The starting design was a 75-residue minibinder modelled against an ATP-binding cassette domain-containing protein from Hyphomicrobiales.

Target: MSLNPAFTVARTLAEPLRQQNICPEGDIPERIRELMEKVELPRQLLDRRTTQLSGGQRQRVGIARALALEPEILIADEVTSALDVTIQAQVLGLFARLRRELSLTLILISHDLGVVRYLCEHVAVMQHGKLVEYGHTEDVLDRPQQAYTQELIAAIPKLSRRTSSGIQPGDTPLLAAGSKC

Starting design: MPEESRSLRVTLEYNGKEYTGRISKNERPRKATLGGFVARYDPEEDEFIFYDADDPERVIRIPLSFLRALREEFR

Folding the sequences together gives this model.
Amino acid sequence: MSLNPAFTVARTLAEPLRQQNICPEGDIPERIRELMEKVELPRQLLDRRTTQLSGGQRQRVGIARALALEPEILIADEVTSALDVTIQAQVLGLFARLRRELSLTLILISHDLGVVRYLCEHVAVMQHGKLVEYGHTEDVLDRPQQAYTQELIAAIPKLSRRTSSGIQPGDTPLLAAGSKC
Amino acid sequence: MPEESRSLRVTLEYNGKEYTGRISKNERPRKATLGGFVARYDPEEDEFIFYDADDPERVIRIPLSFLRALREEFR
Repeated sequence: MSLNPAFTVARTLAEPLRQQNICPEGDIPERIRELMEKVELPRQLLDRRTTQLSGGQRQRVGIARALALEPEILIADEVTSALDVTIQAQVLGLFARLRRELSLTLILISHDLGVVRYLCEHVAVMQHGKLVEYGHTEDVLDRPQQAYTQELIAAIPKLSRRTSSGIQPGDTPLLAAGSKC
Repeated sequence: MPEESRSLRVTLEYNGKEYTGRISKNERPRKATLGGFVARYDPEEDEFIFYDADDPERVIRIPLSFLRALREEFR
């Protein structure tokens, strides 16, 4: 389970702060409120259990928990793949803002070229855990040099039109990154 | 002092869970713990490997060359 269903949002955010000694116990309530603000969630949700949240709200709580540890690099694995289009757009906008505001390097593991184009200046194409091609996003996606990359990009319109066709997410082809500008 | 003695705080968000730790350019052959994930350097492929002992079907590999493009601490 991604979040502990027995925990409130407040407890969910407090736990990493305590476990990693990020701040004094007395400062934890203020830090939690700051985290909620960063992910654009109202403070009224703090007393809710994570099971009472929408999918988009749960995603934002997960992001807030990741930010609690003040990372310099955030690696996010398929963060929007389970979200509907409207919620996906909101989460992507949130990532773009956080990357800018926090001087955060964001590395995405994704199957979604649109997500990569929106958030990332660099992309690496991976096959069976090995680097196939990397560079600036538009160079790699618009002018792919390797056959595997060319085939991957060509296949995506077909996947969008049809059901997933049994393609398993176990071998994610794109590792993409954006850093602050 | 070695250049890579500065470690970077890394958080991995996987399947709605967060795993946190520190990595540096010279973390191999030493492993770094990110809570339930392990991060270690693979010199044969020149990659960092992140894996979850509780979910061995997924291994995340990040080429060092890709990290060098993103952060000067890896150059």

The binder's first strand paired with the target's backbone from Glu72 to Asp77. Its second helix laid Phe66 and Leu70 across the target's sheet, and Arg71, just beyond, reached target Glu72 and Thr105. All structures and outcomes here are predictions, with no measured affinities behind them. Substituted residues are always the binder's.

## Step 1: positions 50, 58 and 71

Isoleucine went in place of Phe50, threonine in place of Arg58 and serine in place of Arg71. The old residues had, respectively, packed on target Ile75, salt-bridged target Asp77, and hydrogen-bonded to target Thr105 and the Glu72 backbone. The variant underperformed badly in silico. No reliable pose emerged, and the blame could not be apportioned.

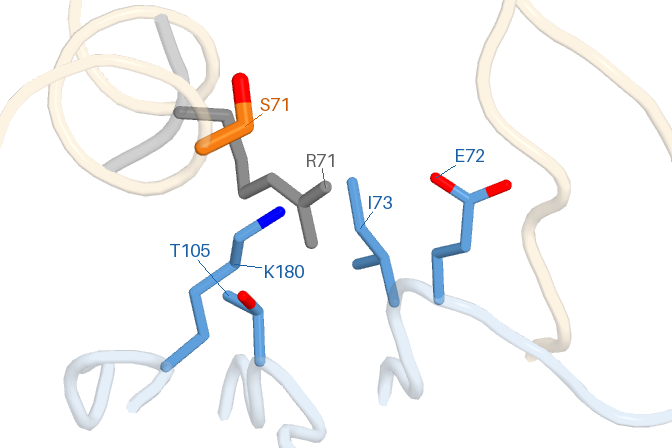
Serine (orange) in place of Arg71 (gray), with target residues including Glu72 and Thr105 in blue. Throughout, dashed lines are the polar contacts of just the one model drawn; the description keeps to bonds found in a majority of the models.

## Step 2: position 13

Alanine was tried in place of Glu13, which touched target Ala76. Predicted binding was essentially unchanged, and the starting design remained the incumbent. Backbone bonds to target Ile75 and Asp77 survived, suggesting that the glutamate side chain added little.

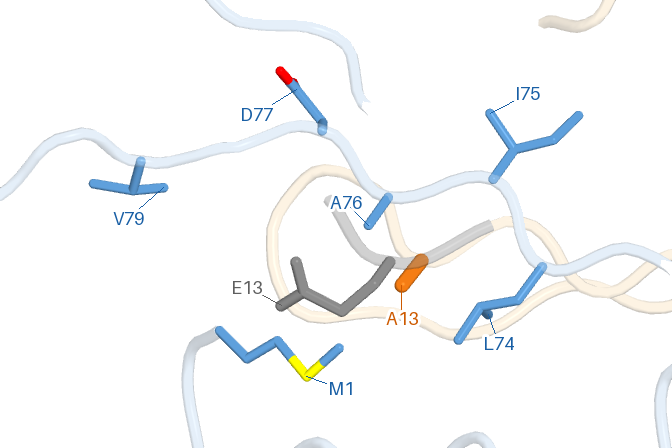
Alanine in place of Glu13, near target Ile75, Ala76 and Asp77.

## Step 3: positions 13, 18 and 69

This step put phenylalanine in place of Glu13, lysine in place of Glu18 and leucine in place of Ala69. Glu13 touched target Ala76, Glu18 salt-bridged target Arg65, and Ala69 grazed target His122. Together they were predicted to impair binding. Phe13 and Leu69 both gained packing, but Lys18 brought positive charge beside target Arg65, a plausible cost.

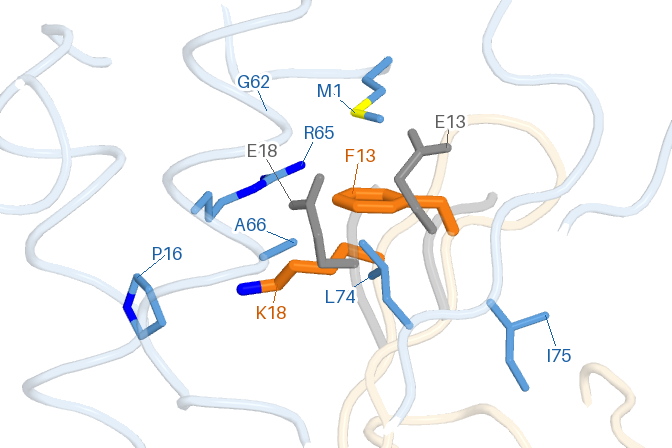
Phenylalanine in place of Glu13 and lysine in place of Glu18, near target Arg65, Ala66 and Leu74.

## Step 4: positions 11, 18 and 65

Valine went in place of Thr11, threonine in place of Glu18 and lysine in place of Ser65. Thr11 had rested on target Ala66, Pro71 and Leu74, Glu18 had paired with target Arg65, and Ser65 had touched target Tyr134. The combination outperformed in silico and became the incumbent. Val11 added target Leu69, Thr18 hydrogen-bonded to target Arg65, and Lys65 reached target Leu131. Broader packing may have helped, though no substitution was isolated.

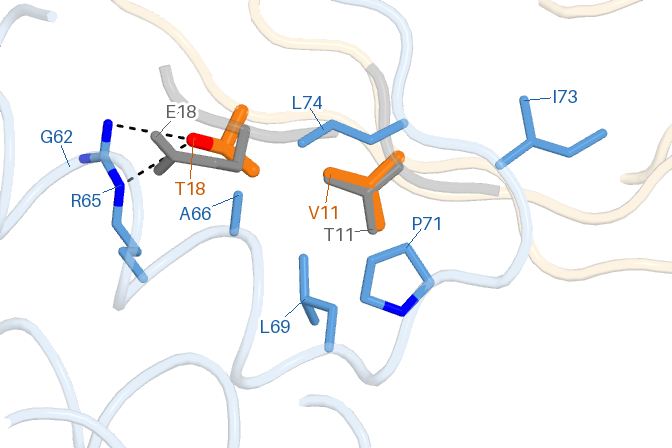
Valine in place of Thr11 and threonine in place of Glu18, beside target Arg65, Ala66 and Leu69.

## Step 5: positions 8, 66 and 69

Next came arginine in place of Leu8, methionine in place of Phe66 and serine in place of Ala69. Leu8 lay against target Glu72 and Ile73, Phe66 covered target His122 to Ala124 and Leu175 to Ala177, and Ala69 brushed target His122. This set underperformed in silico. Met66 and Ser69 met target Tyr134, but packing on target Ile73 and His122 thinned, perhaps outweighing that gain.

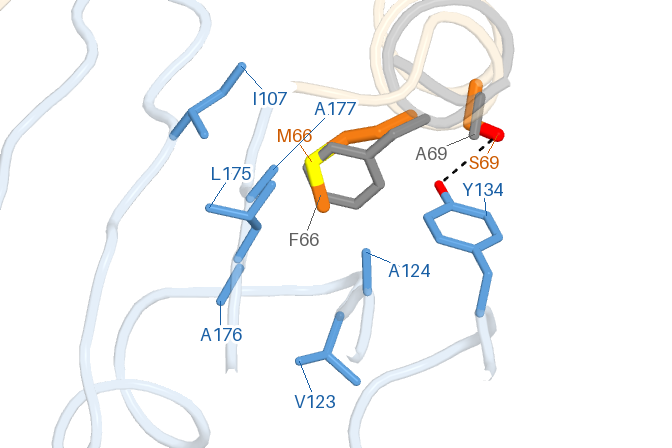
Methionine in place of Phe66 and serine in place of Ala69, near target Ala124, Tyr134 and Leu175.

## Step 6: positions 13, 65 and 71

The substitutions were leucine in place of Glu13, serine in place of Lys65 and alanine in place of Arg71. Glu13 now salt-bridged target Arg65, Lys65 touched target Leu131 and Tyr134, and Arg71 held target Glu72 and Thr105. Predicted binding was severely impaired. The model found no dependable pose, as in step 1, which had also removed Arg71.

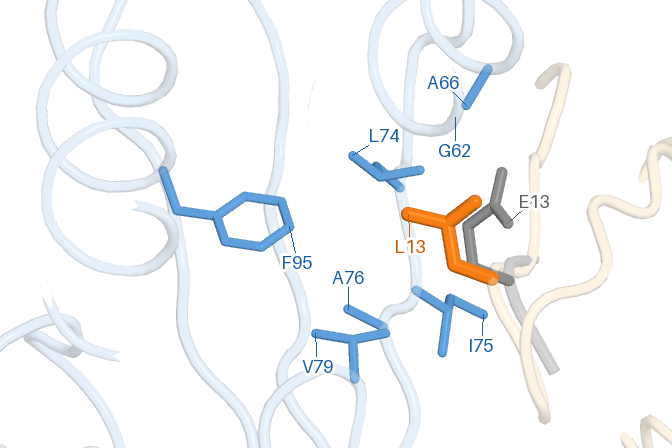
Leucine in place of Glu13, near target Ala66, Leu74 and Val79.

## Step 7: position 9

Isoleucine was placed in the first strand in place of Arg9, which hydrogen-bonded to the backbone of target Leu69. It underperformed the incumbent by a wide margin in silico. Strand pairing persisted, but that bond vanished, suggesting this target loop prefers a long hydrogen-bond donor.

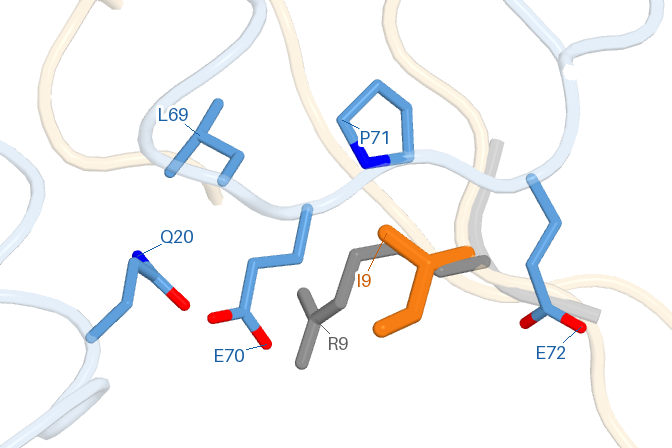
Isoleucine in place of Arg9, beside target Leu69, Glu70 and Pro71.

## Step 8: position 71

Tyrosine went in place of Arg71, the partner of target Thr105 and the Glu72 backbone. This was predicted to impair binding greatly. The ring touched target Thr105 but made neither hydrogen bond, so bulk apparently could not replace them.

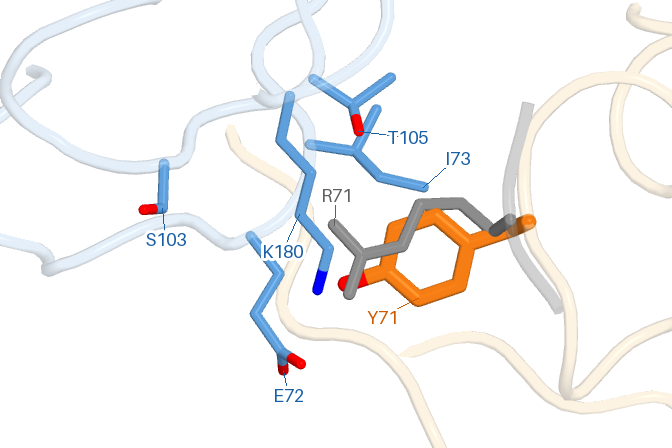
Tyrosine in place of Arg71, near target Glu72 and Thr105.

## Step 9: position 71

Lysine in place of Arg71 kept a positive charge beside target Glu72 and Thr105. It underperformed heavily in silico. Lysine bonded to target Thr105 but missed the Glu72 backbone; arginine's broad guanidinium group is probably needed to span both.

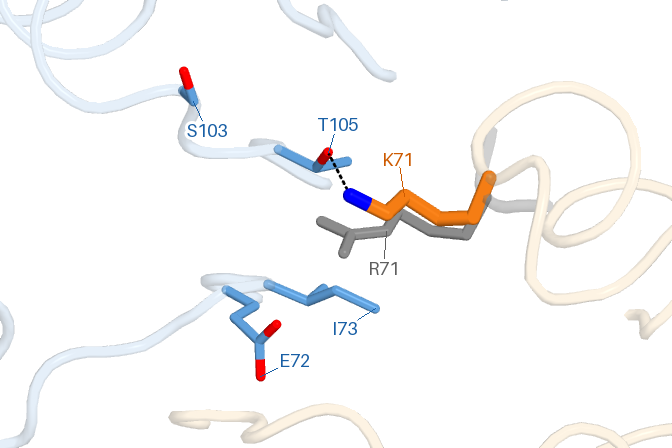
Lysine in place of Arg71, near target Glu72 and Thr105.

## Step 10: position 12

Phenylalanine was tried in place of Leu12, which packed on target Ile75. The prediction was for impaired binding. The ring touched the same residue, leaving the decline unexplained.

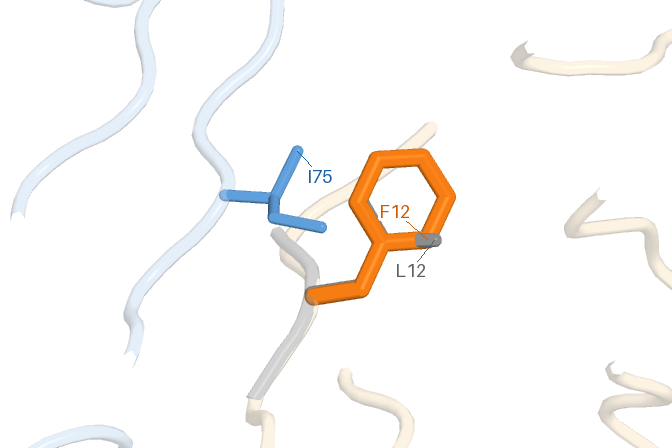
Phenylalanine in place of Leu12, against target Ile75.

## Step 11: positions 47, 66 and 71

This variant had aspartate in place of Glu47, alanine in place of Phe66 and lysine in place of Arg71. Glu47 skimmed the target around Gly129, Phe66 covered the patch around target Ala124, and Arg71 bridged target Glu72 and Thr105. In silico it underperformed drastically. Ala66 vacated the patch, but Lys71 alone had already caused a large drop, obscuring the other effects.

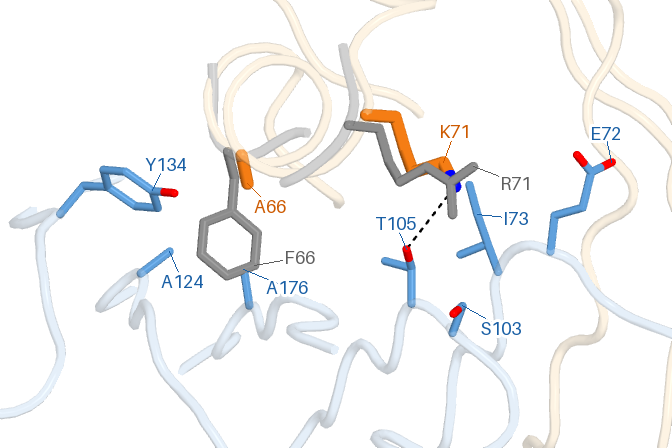
Alanine in place of Phe66 and lysine in place of Arg71, with target Glu72, Thr105 and Ala124.

## Step 12: position 67

Methionine went in place of Leu67, which lay just within reach of target Ile73 and Ile107. It was predicted to impair binding. Met67 packed on target Ile107, so the contacts offered no explanation.

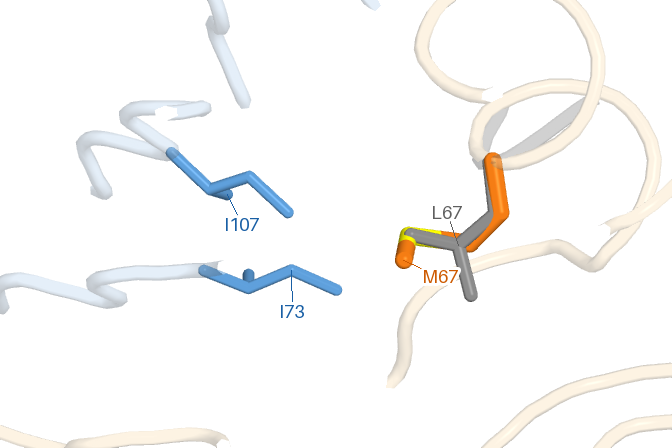
Methionine in place of Leu67, near target Ile73 and Ile107.

## Step 13: positions 13, 47 and 66

Here methionine stood in place of Glu13, glutamine in place of Glu47 and methionine in place of Phe66. Glu13 had touched target Met1, Arg65, Ala66 and Ala76, Glu47 had skimmed target Gly129, and Phe66 had covered the Ala124 patch on the target. The trio was predicted to improve binding and became the incumbent.

Met13 reached target Ile63, Leu74 and Val79, a hydrophobic recess suited to a flexible nonpolar chain. Gln47 hydrogen-bonded to the backbone of target Gly129, while Met66 kept most of the old packing and added target Tyr134. Credit could not be divided, and Met66 had also appeared in step 5's losing set.

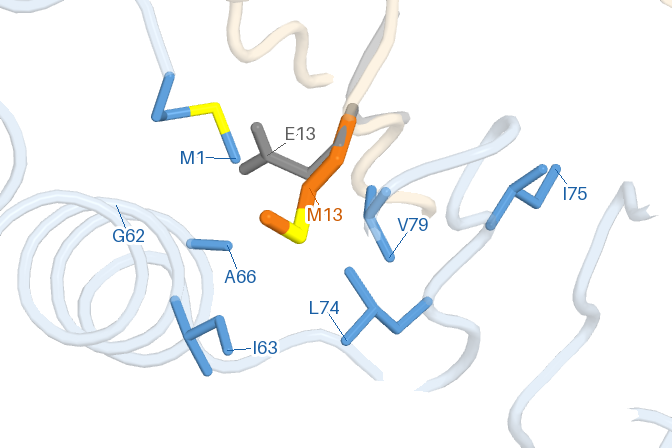
Methionine in place of Glu13, among target Ile63, Leu74 and Val79.

## Step 14: positions 8, 14 and 69

Arginine went in place of both Leu8 and Tyr14, and serine in place of Ala69. These had touched target Glu72 and Ile73, Asp77, and His122, respectively. The result underperformed in silico. Arg8 gained a salt bridge to target Glu72 and Ser69 a hydrogen bond to target Tyr134, but, as in step 5, lost packing on target Ile73 and His122 may have mattered more.

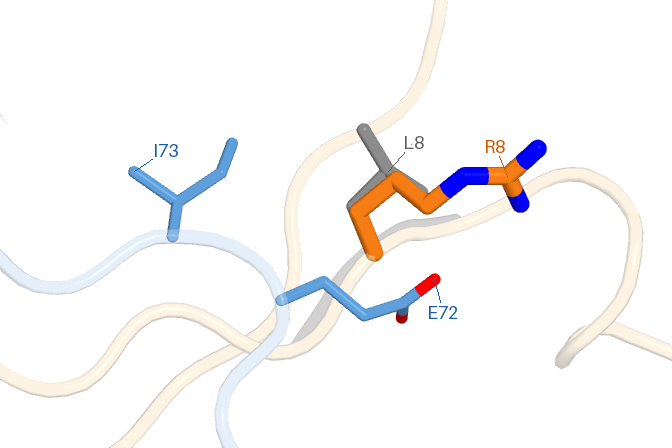
Arginine in place of Leu8, beside target Glu72 and Ile73.

## Step 15: positions 14, 20 and 72

This step used arginine in place of Tyr14, serine in place of Thr20 and tyrosine in place of the binder's own Glu72. Tyr14 rested on target Asp77 and Thr20 on target Gln20 and Leu69, while position 72 had no stable partner. Binding was predicted to be impaired. Arg14 salt-bridged target Asp77, and Tyr72 bonded to target Thr105 and the Glu72 backbone. Binder Arg71 lost that backbone bond, suggesting competition for the site.

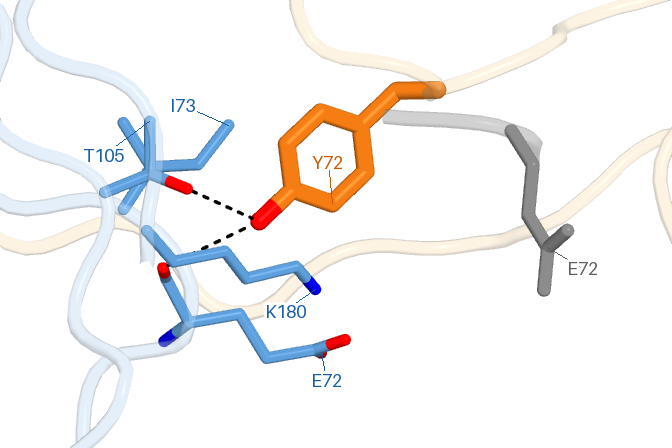
Tyrosine in place of binder Glu72, near target Glu72, Ile73 and Thr105.

## Step 16: position 11

Serine was tried in place of Val11, which packed on target Ala66, Leu69, Pro71 and Leu74. It outperformed in silico and was carried forward. Ser11 gave up some packing but hydrogen-bonded to the backbone of target Ala66. The original threonine had not made that bond, so an unbranched hydroxyl side chain may fit best.

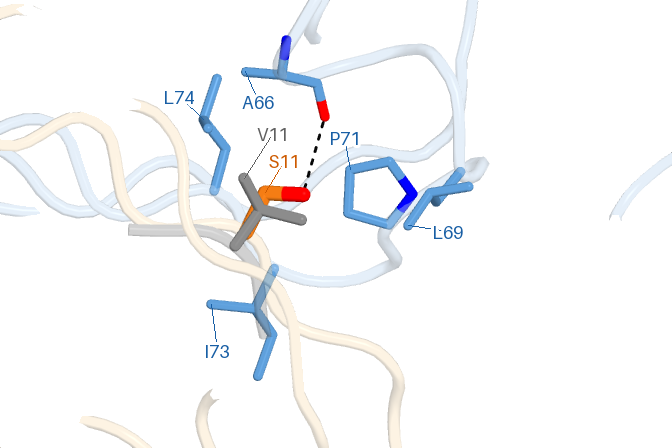
Serine in place of Val11, beside target Ala66 and Pro71.

## Step 17: position 9

Lysine went in place of Arg9, which now salt-bridged target Glu72 and bonded to the backbone of target Glu70. The two tied, roughly, in silico, and the incumbent stayed. Lys9 lost the salt bridge but bonded to the backbone of target Leu69, consistent with a long donor being what matters.

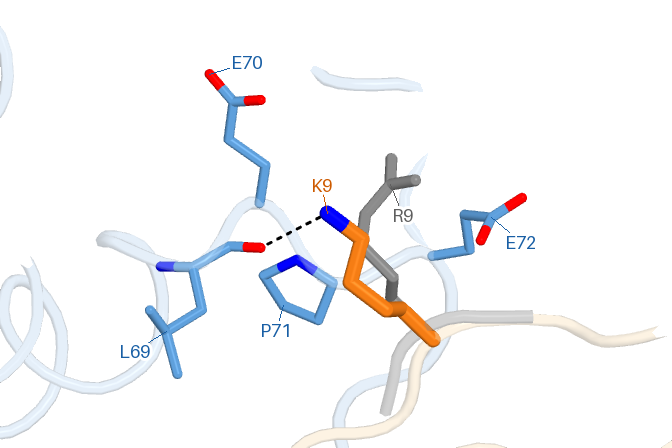
Lysine in place of Arg9, near target Leu69, Glu70 and Glu72.

## The resulting design

The best design came from step 16, carrying Ser11, Met13, Thr18, Gln47, Lys65 and Met66. It far outperformed the start in silico, with a confidently modelled interface.

Final design: MPEESRSLRVSLMYNGKTYTGRISKNERPRKATLGGFVARYDPEEDQFIFYDADDPERVIRIPLKMLRALREEFR

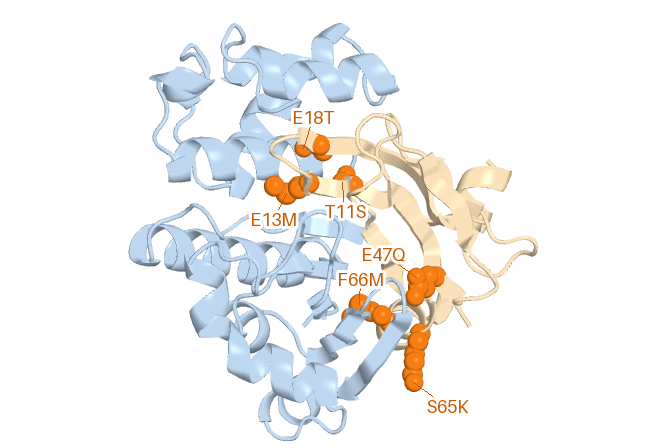
The final complex, with the target pale blue, the binder pale orange and the changed side chains as orange spheres.

## What the target wants

The predictions favored a binder strand paired along target Glu72 to Asp77, with arginine or lysine at position 9, serine at 11 and leucine at 12. At the other anchor, they favored Arg71 bridging target Thr105 and the Glu72 backbone; even lysine would not serve.

Between these anchors, nonpolar binder residues 10, 62, 66 and 70 covered the target's sheet in the models. Met13 in the hydrophobic recess, Thr18 beside target Arg65, Gln47, Lys65 and Met66 were favored only in combinations.

The predictions disfavored isoleucine at binder position 9, phenylalanine at 12 and methionine at 67. More tentatively, they argued against positive charge facing target Arg65, trading nonpolar packing at 8 and 69 for polar bonds, and crowding Arg71 from position 72.